# Refitting a nanobody to a DUF2922 domain

The target is a DUF2922 domain-containing protein from Lactobacillaceae. The binder is a nanobody, numbered here sequentially along the chain.

Target sequence: MAKKVLKLVFKNAKEKSKMITIADPKEGLSKEVVQESMTKIAATKAFTKDEVVLYDSVDSAKYYTTQADEIFDNEAE

Starting binder sequence: QVQLVESGGGLVQAGGTLKLSCAASGSTSSIILMAWYRQAPGKQRELVASIFQNGQTAYADSVKGRFTISKDNAENTLYLRMNSLKPEDTAVYYCKALAIYSYGAVSYWGQGTQVTVSS

Backbone model:
Amino acid sequence: MAKKVLKLVFKNAKEKSKMITIADPKEGLSKEVVQESMTKIAATKAFTKDEVVLYDSVDSAKYYTTQADEIFDNEAE
Amino acid sequence: QVQLVESGGGLVQAGGTLKLSCAASGSTSSIILMAWYRQAPGKQRELVASIFQNGQTAYADSVKGRFTISKDNAENTLYLRMNSLKPEDTAVYYCKALAIYSYGAVSYWGQGTQVTVSS
């Protein structure tokens, strides 16, 4: 079964990558729309941990899919 | 389109507790972030706490350890539990939602609920 998420990657104020994962995302979102949403998140500058702004600048975004294919299930009779 | 309605504000003595609610309706599946902001008289609106769709939270330093943001996805309701209230927490508290659509990202705001903390 495949699971798809949208990963939004920011840089914090110390240039370290920080990621937000969106479950059950809308498919086919354009760069412009995703970048606009990330810019709005980053513009707050108030998301901090230990006085470091977490989502300081926009870095990248990707759809990420994981799939598990069952080989066997011992719970079958 | 998303509508947001805040409730739970009121008058409370310093050291007290309040729980704010924000009921969301409409296109709630498009919301990726909800947050509480506040605006005291003569001051700019400031972020208090946020919760992302995946449950990650963030808090302003001034409320960290005292306030807890949470969301009931089944009820589409955002909460803010405020403990150890101080007179400095007096403000109108606003609910915000950030939604993402195929045509753009849109912010929605509620009308606010007044919180007054007396010494």

The site on the target poses a mixed chemical problem. Strand residues I20 and I22, helix residues V33 and I41, and loop residues L29, F47 and Y55 offer greasy and aromatic surface. Charged K26, E27, E36 and K40 lie among them, and charges are costly to bury without a partner. A binder therefore has to cover the oily patches while satisfying the polar groups between them.

The starting nanobody met this site with CDR1, CDR2, CDR3 and the framework residue L47. Each mutant below was compared with the working design, meaning the best one so far, and its replacements were carried forward only if it ranked higher. Every structure and every ranking here was computed; nobody has measured how tightly these proteins bind.

## A58Y/G104I

The A58Y/G104I mutant was predicted to impair binding, so the working design stayed as it was. In CDR2, the binder's A58 had rested against the target's F47; in CDR3, G104 had only grazed V33 and E36. Neither new side chain could be placed reliably. Both replacements add considerable bulk, which may have been hard to accommodate, but the pair cannot show which one did the harm.

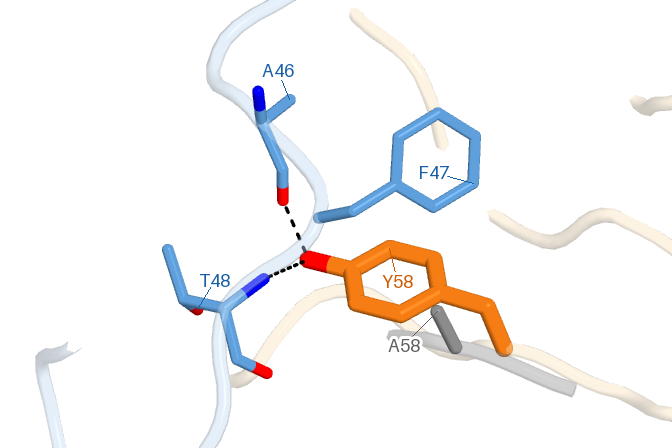
Close-up of A58Y, with the old side chain gray, the new one orange and target residues A46, F47 and T48 blue. Here and below, any dashes link polar atoms that lie close in one sampled model; only those that persist from model to model count as bonds in the text.

## N54H/G104T

Replacing N54 with histidine and G104 with threonine gave a mutant that scored far below the working design. N54, in CDR2, had made only slight contact with the target's I20 and T21, and G104 in CDR3 was again a marginal neighbor of V33 and E36. The model settled on no clear position for either new side chain. With such light contacts beforehand, the size of the predicted loss remains unexplained.

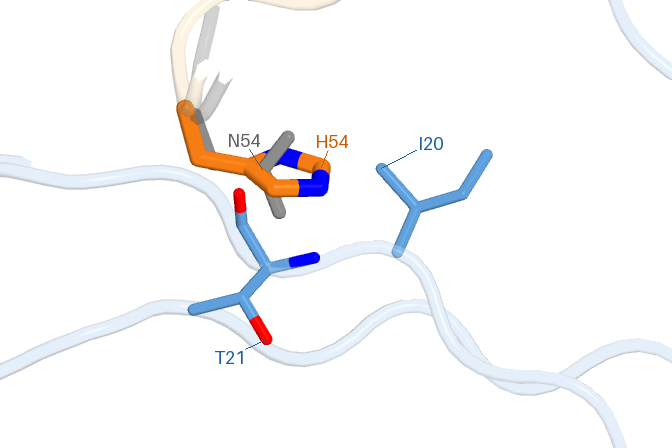
Close-up of N54H beside target residues I20 and T21.

## Q53L

The Q53L mutant was expected to be a much weaker binder, and glutamine was kept. Q53 sits in CDR2, where it lay against the target's I22 and A23 and its side chain hydrogen-bonded to the backbone of A23. The leucine had no well-defined placement. Leucine is greasy enough for I22 but cannot form a hydrogen bond, so the lost polar contact is a plausible reason for the drop.

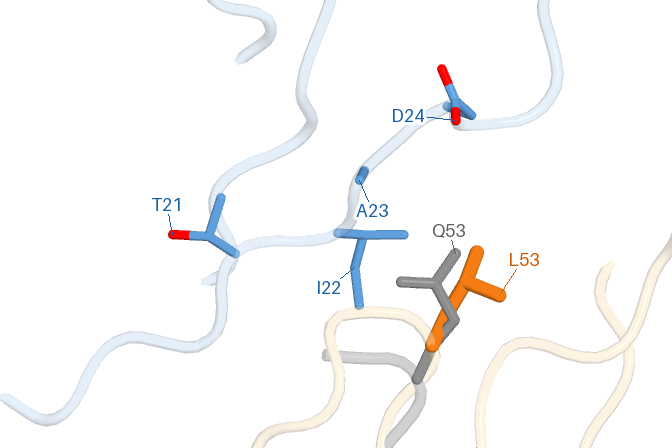
Close-up of Q53L near target residues T21, I22, A23 and D24.

## Y101I

With isoleucine in place of Y101, the mutant scored below the working design and was not adopted. This CDR3 tyrosine had touched the target's L29 and V33 only lightly, and the isoleucine's position was uncertain. Isoleucine is hydrophobic but has no aromatic ring, which hints that the ring mattered here, although the sparse contacts offer little proof.

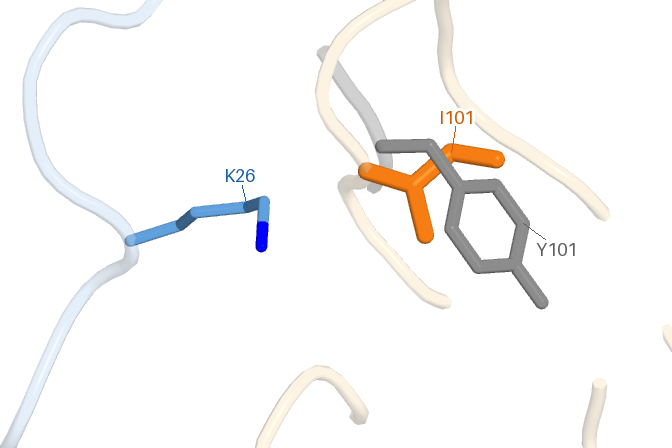
Close-up of Y101I near target residue K26.

## Q56R

The Q56R mutant was predicted to bind about as well as the working design, which was left unchanged. In CDR2, Q56 had hydrogen-bonded to the target's Y55. The arginine side chain instead formed a hydrogen bond to the backbone of M19. One polar contact was exchanged for another, which may be why the ranking barely moved.

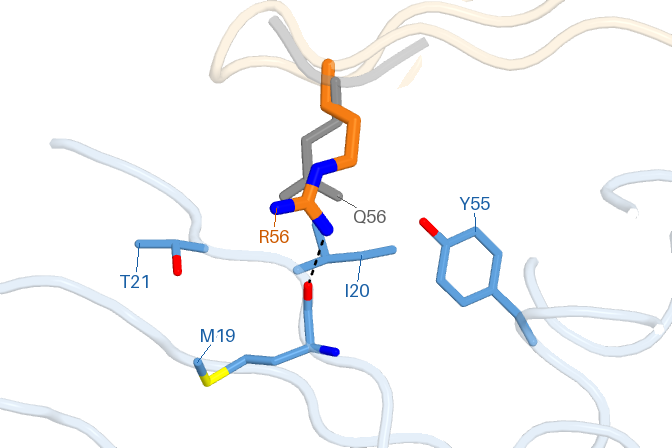
Close-up of Q56R among target residues M19, I20, T21 and Y55.

## I32L

Replacing I32 with leucine was expected neither to help nor to hurt, and isoleucine stayed. This CDR1 residue covered the target's I22, and leucine did the same. The neighboring L33 of the binder also gained contact with I41. Isoleucine and leucine are similar in size and equally greasy, a likely reason for the even result.

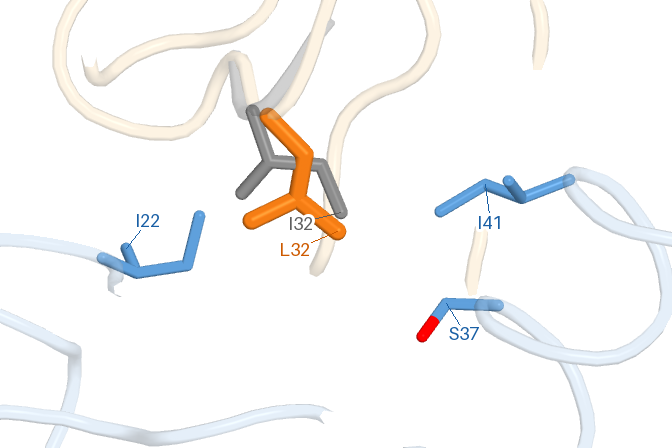
Close-up of I32L with target residues I22, S37 and I41.

## I32Y

At the same CDR1 position, the I32Y mutant was predicted to impair binding and was set aside. The isoleucine's contact with the target's I22 was not replaced by any dependable placement of the tyrosine. Tyrosine is larger than isoleucine or leucine and carries a polar hydroxyl, so it may suit this greasy spot less well.

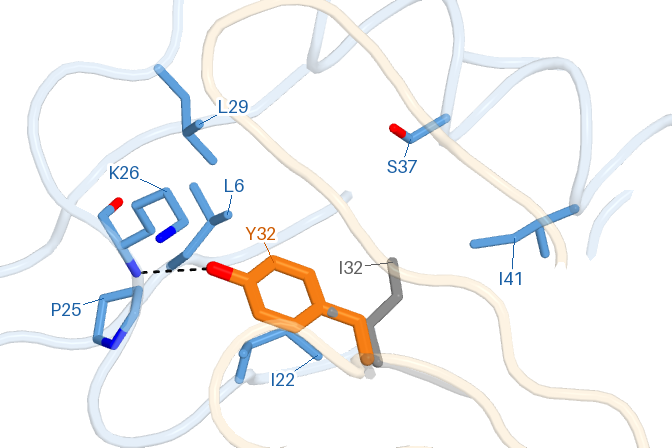
Close-up of I32Y surrounded by target residues L6, I22, P25, K26, L29, S37 and I41.

## Y103K

The Y103K mutant scored level with the working design, and the tyrosine was retained. Y103, in CDR3, had brushed the target's V33, and the lysine did no more than that. Exchanging an aromatic side chain for a charged one is a drastic change, so its small predicted effect suggests that this position contributes little.

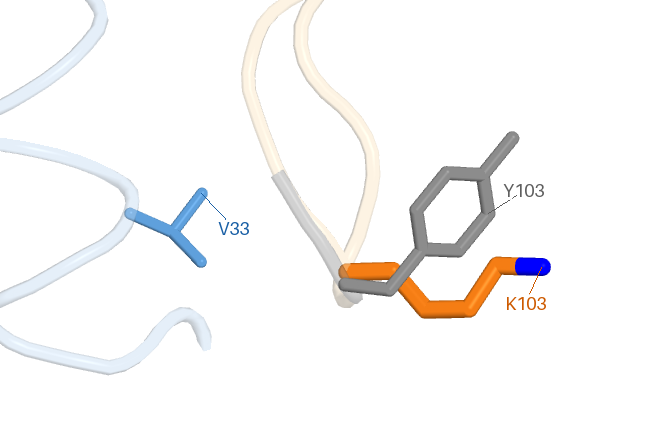
Close-up of Y103K next to target residue V33.

## S30R

Arginine at position 30 was predicted to leave binding essentially unchanged, and the serine remained. In CDR1, S30 had hydrogen-bonded to the target's K26. The arginine side chain hydrogen-bonded to the backbone of D24 and lay along K26, while the binder's I100 gained contact with S37. Bringing arginine close to K26 sets two positive charges together, which may have offset the new contacts.

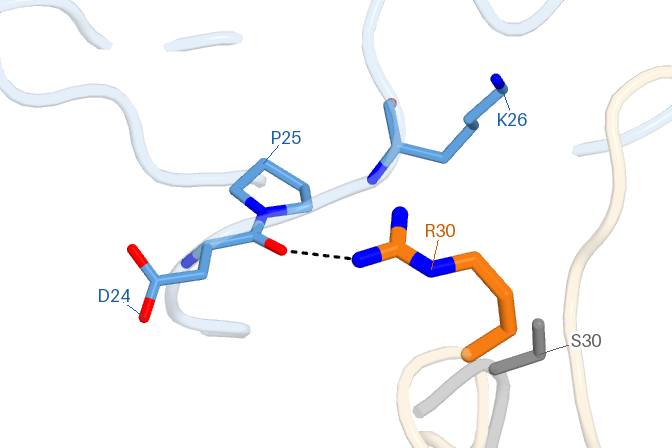
Close-up of S30R with target residues D24, P25 and K26.

## I100V/G104V

The double mutant I100V/G104V scored far below the working design and was not carried forward. I100 is a CDR3 residue that had nestled against the target's L29, V33 and V34, while G104 made only faint contact with V33 and E36. Neither valine had a trustworthy position. Valine is smaller than isoleucine and may cover less of the greasy surface, but the change at G104 could equally be to blame.

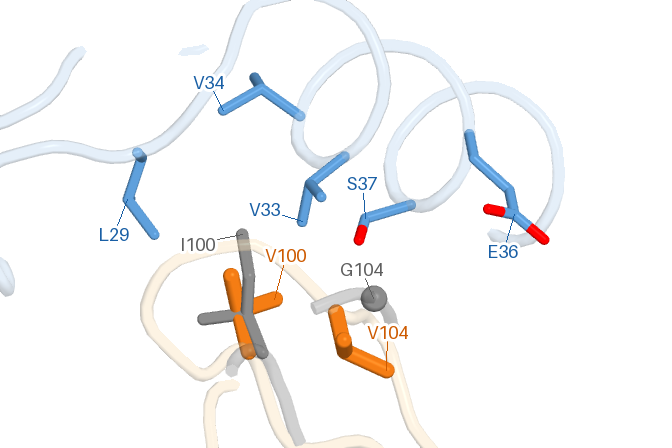
Close-up of I100V and G104V among target residues L29, V33, V34, E36 and S37.

## Y101F/S102R

Together, Y101F and S102R were predicted to improve binding, and both entered the working design. These neighbors sit in CDR3, where each had made only light contact with the target's L29 and V33. F101 kept those light touches and added one to K26, while the R102 side chain hydrogen-bonded to the backbone of E27. Arginine's greater length may explain that new bond, but the two effects were not separated.

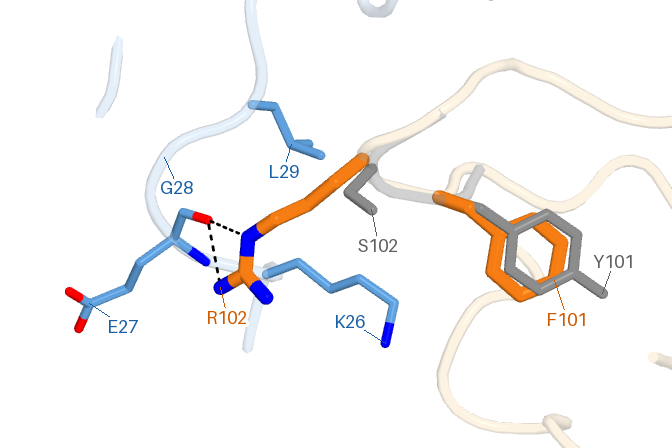
Close-up of Y101F and S102R near target residues K26, E27, G28 and L29.

## I32E/Q53F

The I32E/Q53F mutant was expected to be a far weaker binder than the new working design, which was kept. Before the change, I32 covered the target's I22, while Q53 touched I22 and A23 and hydrogen-bonded to the backbone of A23. Neither replacement could be positioned with any certainty. Glutamate puts a charge against a greasy residue, and phenylalanine cannot replace glutamine's hydrogen bond; either could account for the loss.

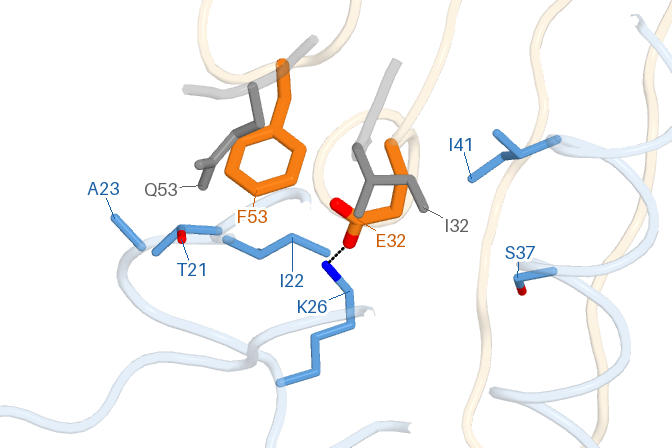
Close-up of I32E and Q53F with target residues T21, I22, A23, K26, S37 and I41.

## Q53V/S107N

Valine at position 53 combined with asparagine at 107 was predicted to impair binding, so neither was kept. Q53 had the same contacts with I22 and A23 as before, and S107, in CDR3, lightly touched the target's K40. Both new side chains were left without a clear placement. Valine is shorter than glutamine and cannot hydrogen-bond, a possible cause, though S107N may also have contributed.

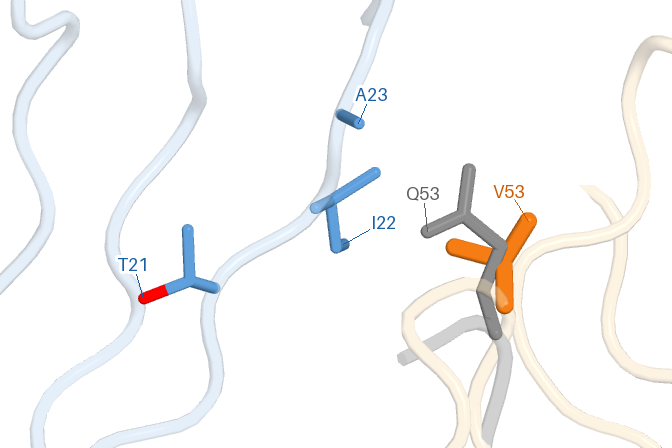
Close-up of Q53V beside target residues T21, I22 and A23.

## A105D/S107G

The A105D/S107G mutant scored below the working design, which did not change. In CDR3, the backbone of A105 had hydrogen-bonded to the target's E36 and K40, and the residue lay against E36 and S37; S107 had slight contact with K40. The model resolved neither replacement well. Aspartate would bring a negative charge near E36, a possible penalty, but the two changes cannot be told apart.

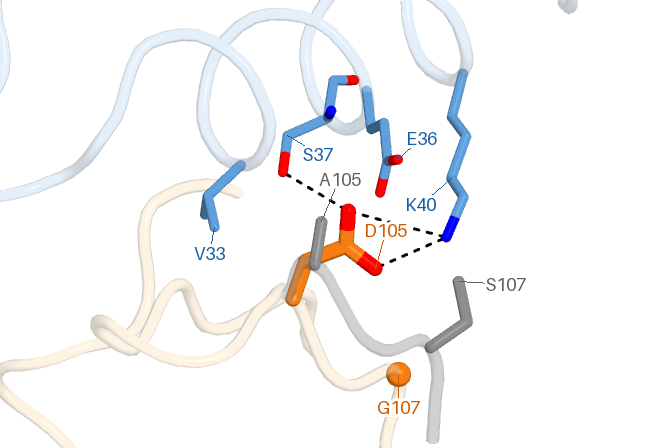
Close-up of A105D and S107G near target residues V33, E36, S37 and K40.

## F52L

Leucine in place of F52 was predicted to improve binding by a wide margin, and it joined the working design. In CDR2, F52 had contacted the target's I20, I41 and Y55; L52 contacted I20 and F47. Around it, Q56 gained F47 and Y55, and A58 gained A46. Yet S30 lost its hydrogen bond to K26, L47 lost A46 and L98 lost I41. The smaller side chain may have let CDR2 settle better, but this mix of gains and losses does not explain so large an effect.

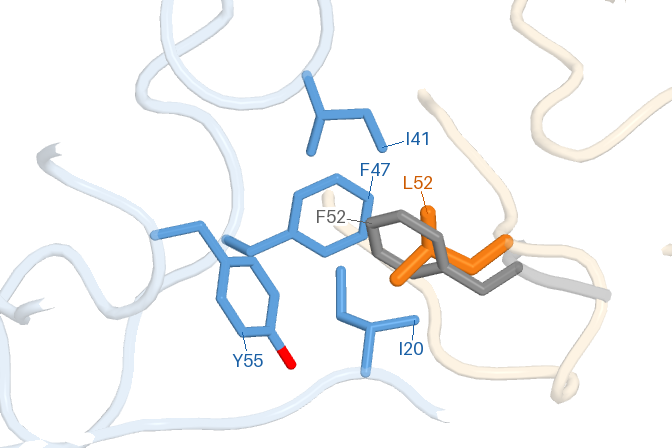
Close-up of F52L among target residues I20, I41, F47 and Y55.

## Q53N

The Q53N mutant was expected to be a much weaker binder, and Q53 stayed in place. The glutamine's contacts with I22 and A23, including the hydrogen bond to A23's backbone, shrank to a faint touch on I22. Asparagine has the same polar group on a shorter side chain, so reach probably matters here as well as polarity.

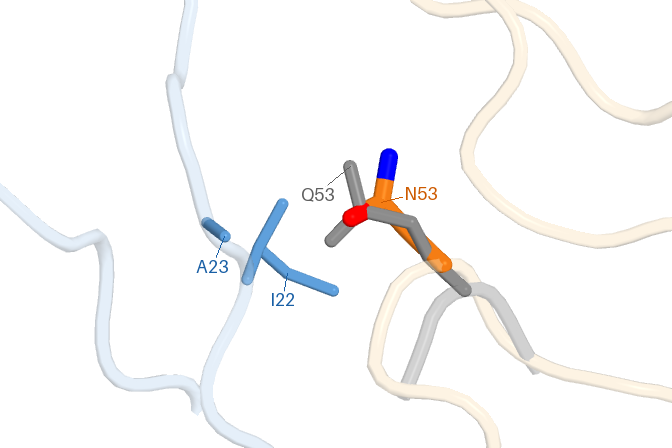
Close-up of Q53N with target residues I22 and A23.

## L52F/A58S

Restoring phenylalanine at 52 while placing serine at 58 gave a mutant that scored far below the working design; L52 and A58 were kept. F52 touched I20, I41, F47 and Y55, more of the target than L52 had. The contacts of S30 with K26, L47 with A46 and L98 with I41 also returned. However, Q56 lost F47 and Y55, and S58 only skimmed F47 and T48. Broader contact at 52 evidently did not ensure a better prediction, and the pair leaves the cause open.

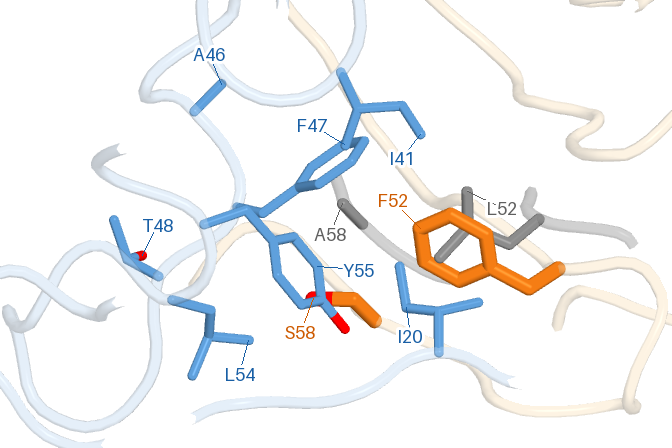
Close-up of L52F and A58S among target residues I20, I41, A46, F47, T48, L54 and Y55.

## A58S/S107F

With L52 in place, the A58S/S107F mutant was predicted to improve binding, and both replacements were carried forward. A58 had touched A46 and F47; the S58 side chain hydrogen-bonded to the backbone of A46 and T48 while still meeting F47. In CDR3, F107 covered K40 and T44, where S107 had only brushed K40. S30 regained K26, L47 regained A46 and L33 reached I41, though I100 lost V34. Serine's small polar side chain and phenylalanine's larger surface could each have helped, but neither was tested alone.

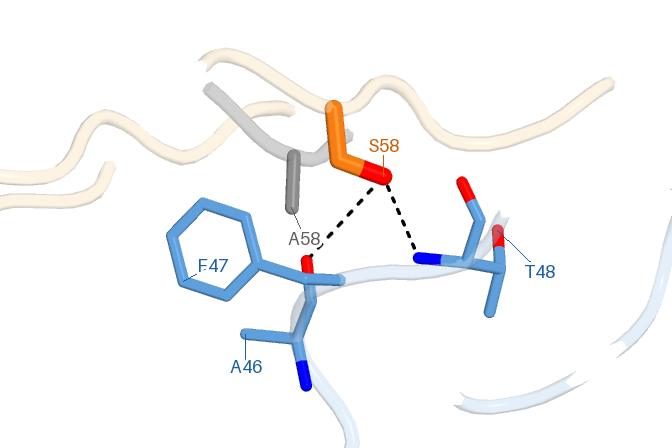
Close-up of A58S with target residues A46, F47 and T48.

## The overall best design

This last mutant was the best of the series, predicted to be a far stronger binder than the starting design. It carries F52L, A58S, Y101F, S102R and S107F.

Final binder sequence: QVQLVESGGGLVQAGGTLKLSCAASGSTSSIILMAWYRQAPGKQRELVASILQNGQTSYADSVKGRFTISKDNAENTLYLRMNSLKPEDTAVYYCKALAIFRYGAVFYWGQGTQVTVSS

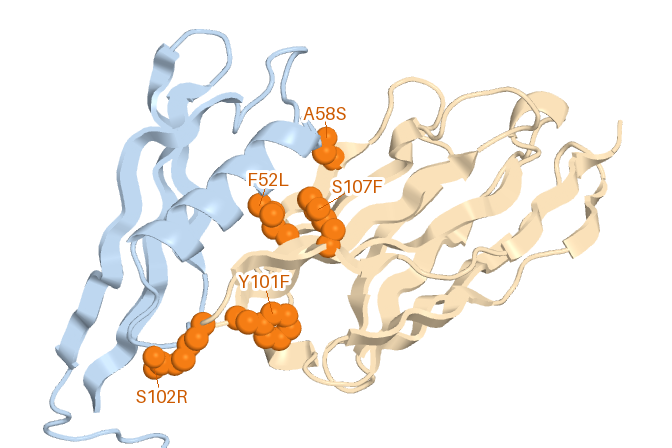
The whole final complex, with the target pale blue, the binder pale orange and the side chains that differ from the start shown as orange spheres.

## What this target wants from a binder

The predictions favor a greasy core with precise polar contacts around it. In CDR2, leucine at 52 is the clearest single preference: it meets I20, F47 and Y55 in the final model, and the mutant that restored phenylalanine fared far worse, though A58S was present too. Next to it, position 53 calls for glutamine. Leucine and asparagine each failed alone in the predictions, and valine and phenylalanine did so in pairs, which fits a need for both length and hydrogen bonding at A23's backbone.

Position 32 favors a medium-sized greasy side chain against I22. Isoleucine and leucine ranked alike, tyrosine ranked lower, and glutamate appeared only in a much poorer pair. L98 and I100 supply more hydrophobic cover over K40, I41 and L29; shortening I100 looks risky, although that evidence is shared with G104V.

Position 58 seems to want something small, with serine able to hydrogen-bond near F47, but its benefit was seen only with L52 and F107 present. An aromatic residue at 101, arginine at 102 reaching E27's backbone, and phenylalanine at 107 over K40 and T44 also belong to favored combinations, so their separate shares are unknown.

It seems wise to avoid bulk at 104 and a negative charge at 105 near E36, though both warnings come from paired changes. Positions 30, 56 and 103 tolerated the single replacements tried, making them less pressing places to seek gains. Above all, more contact did not always mean a better prediction, so a side chain's fit deserves as much attention as its size.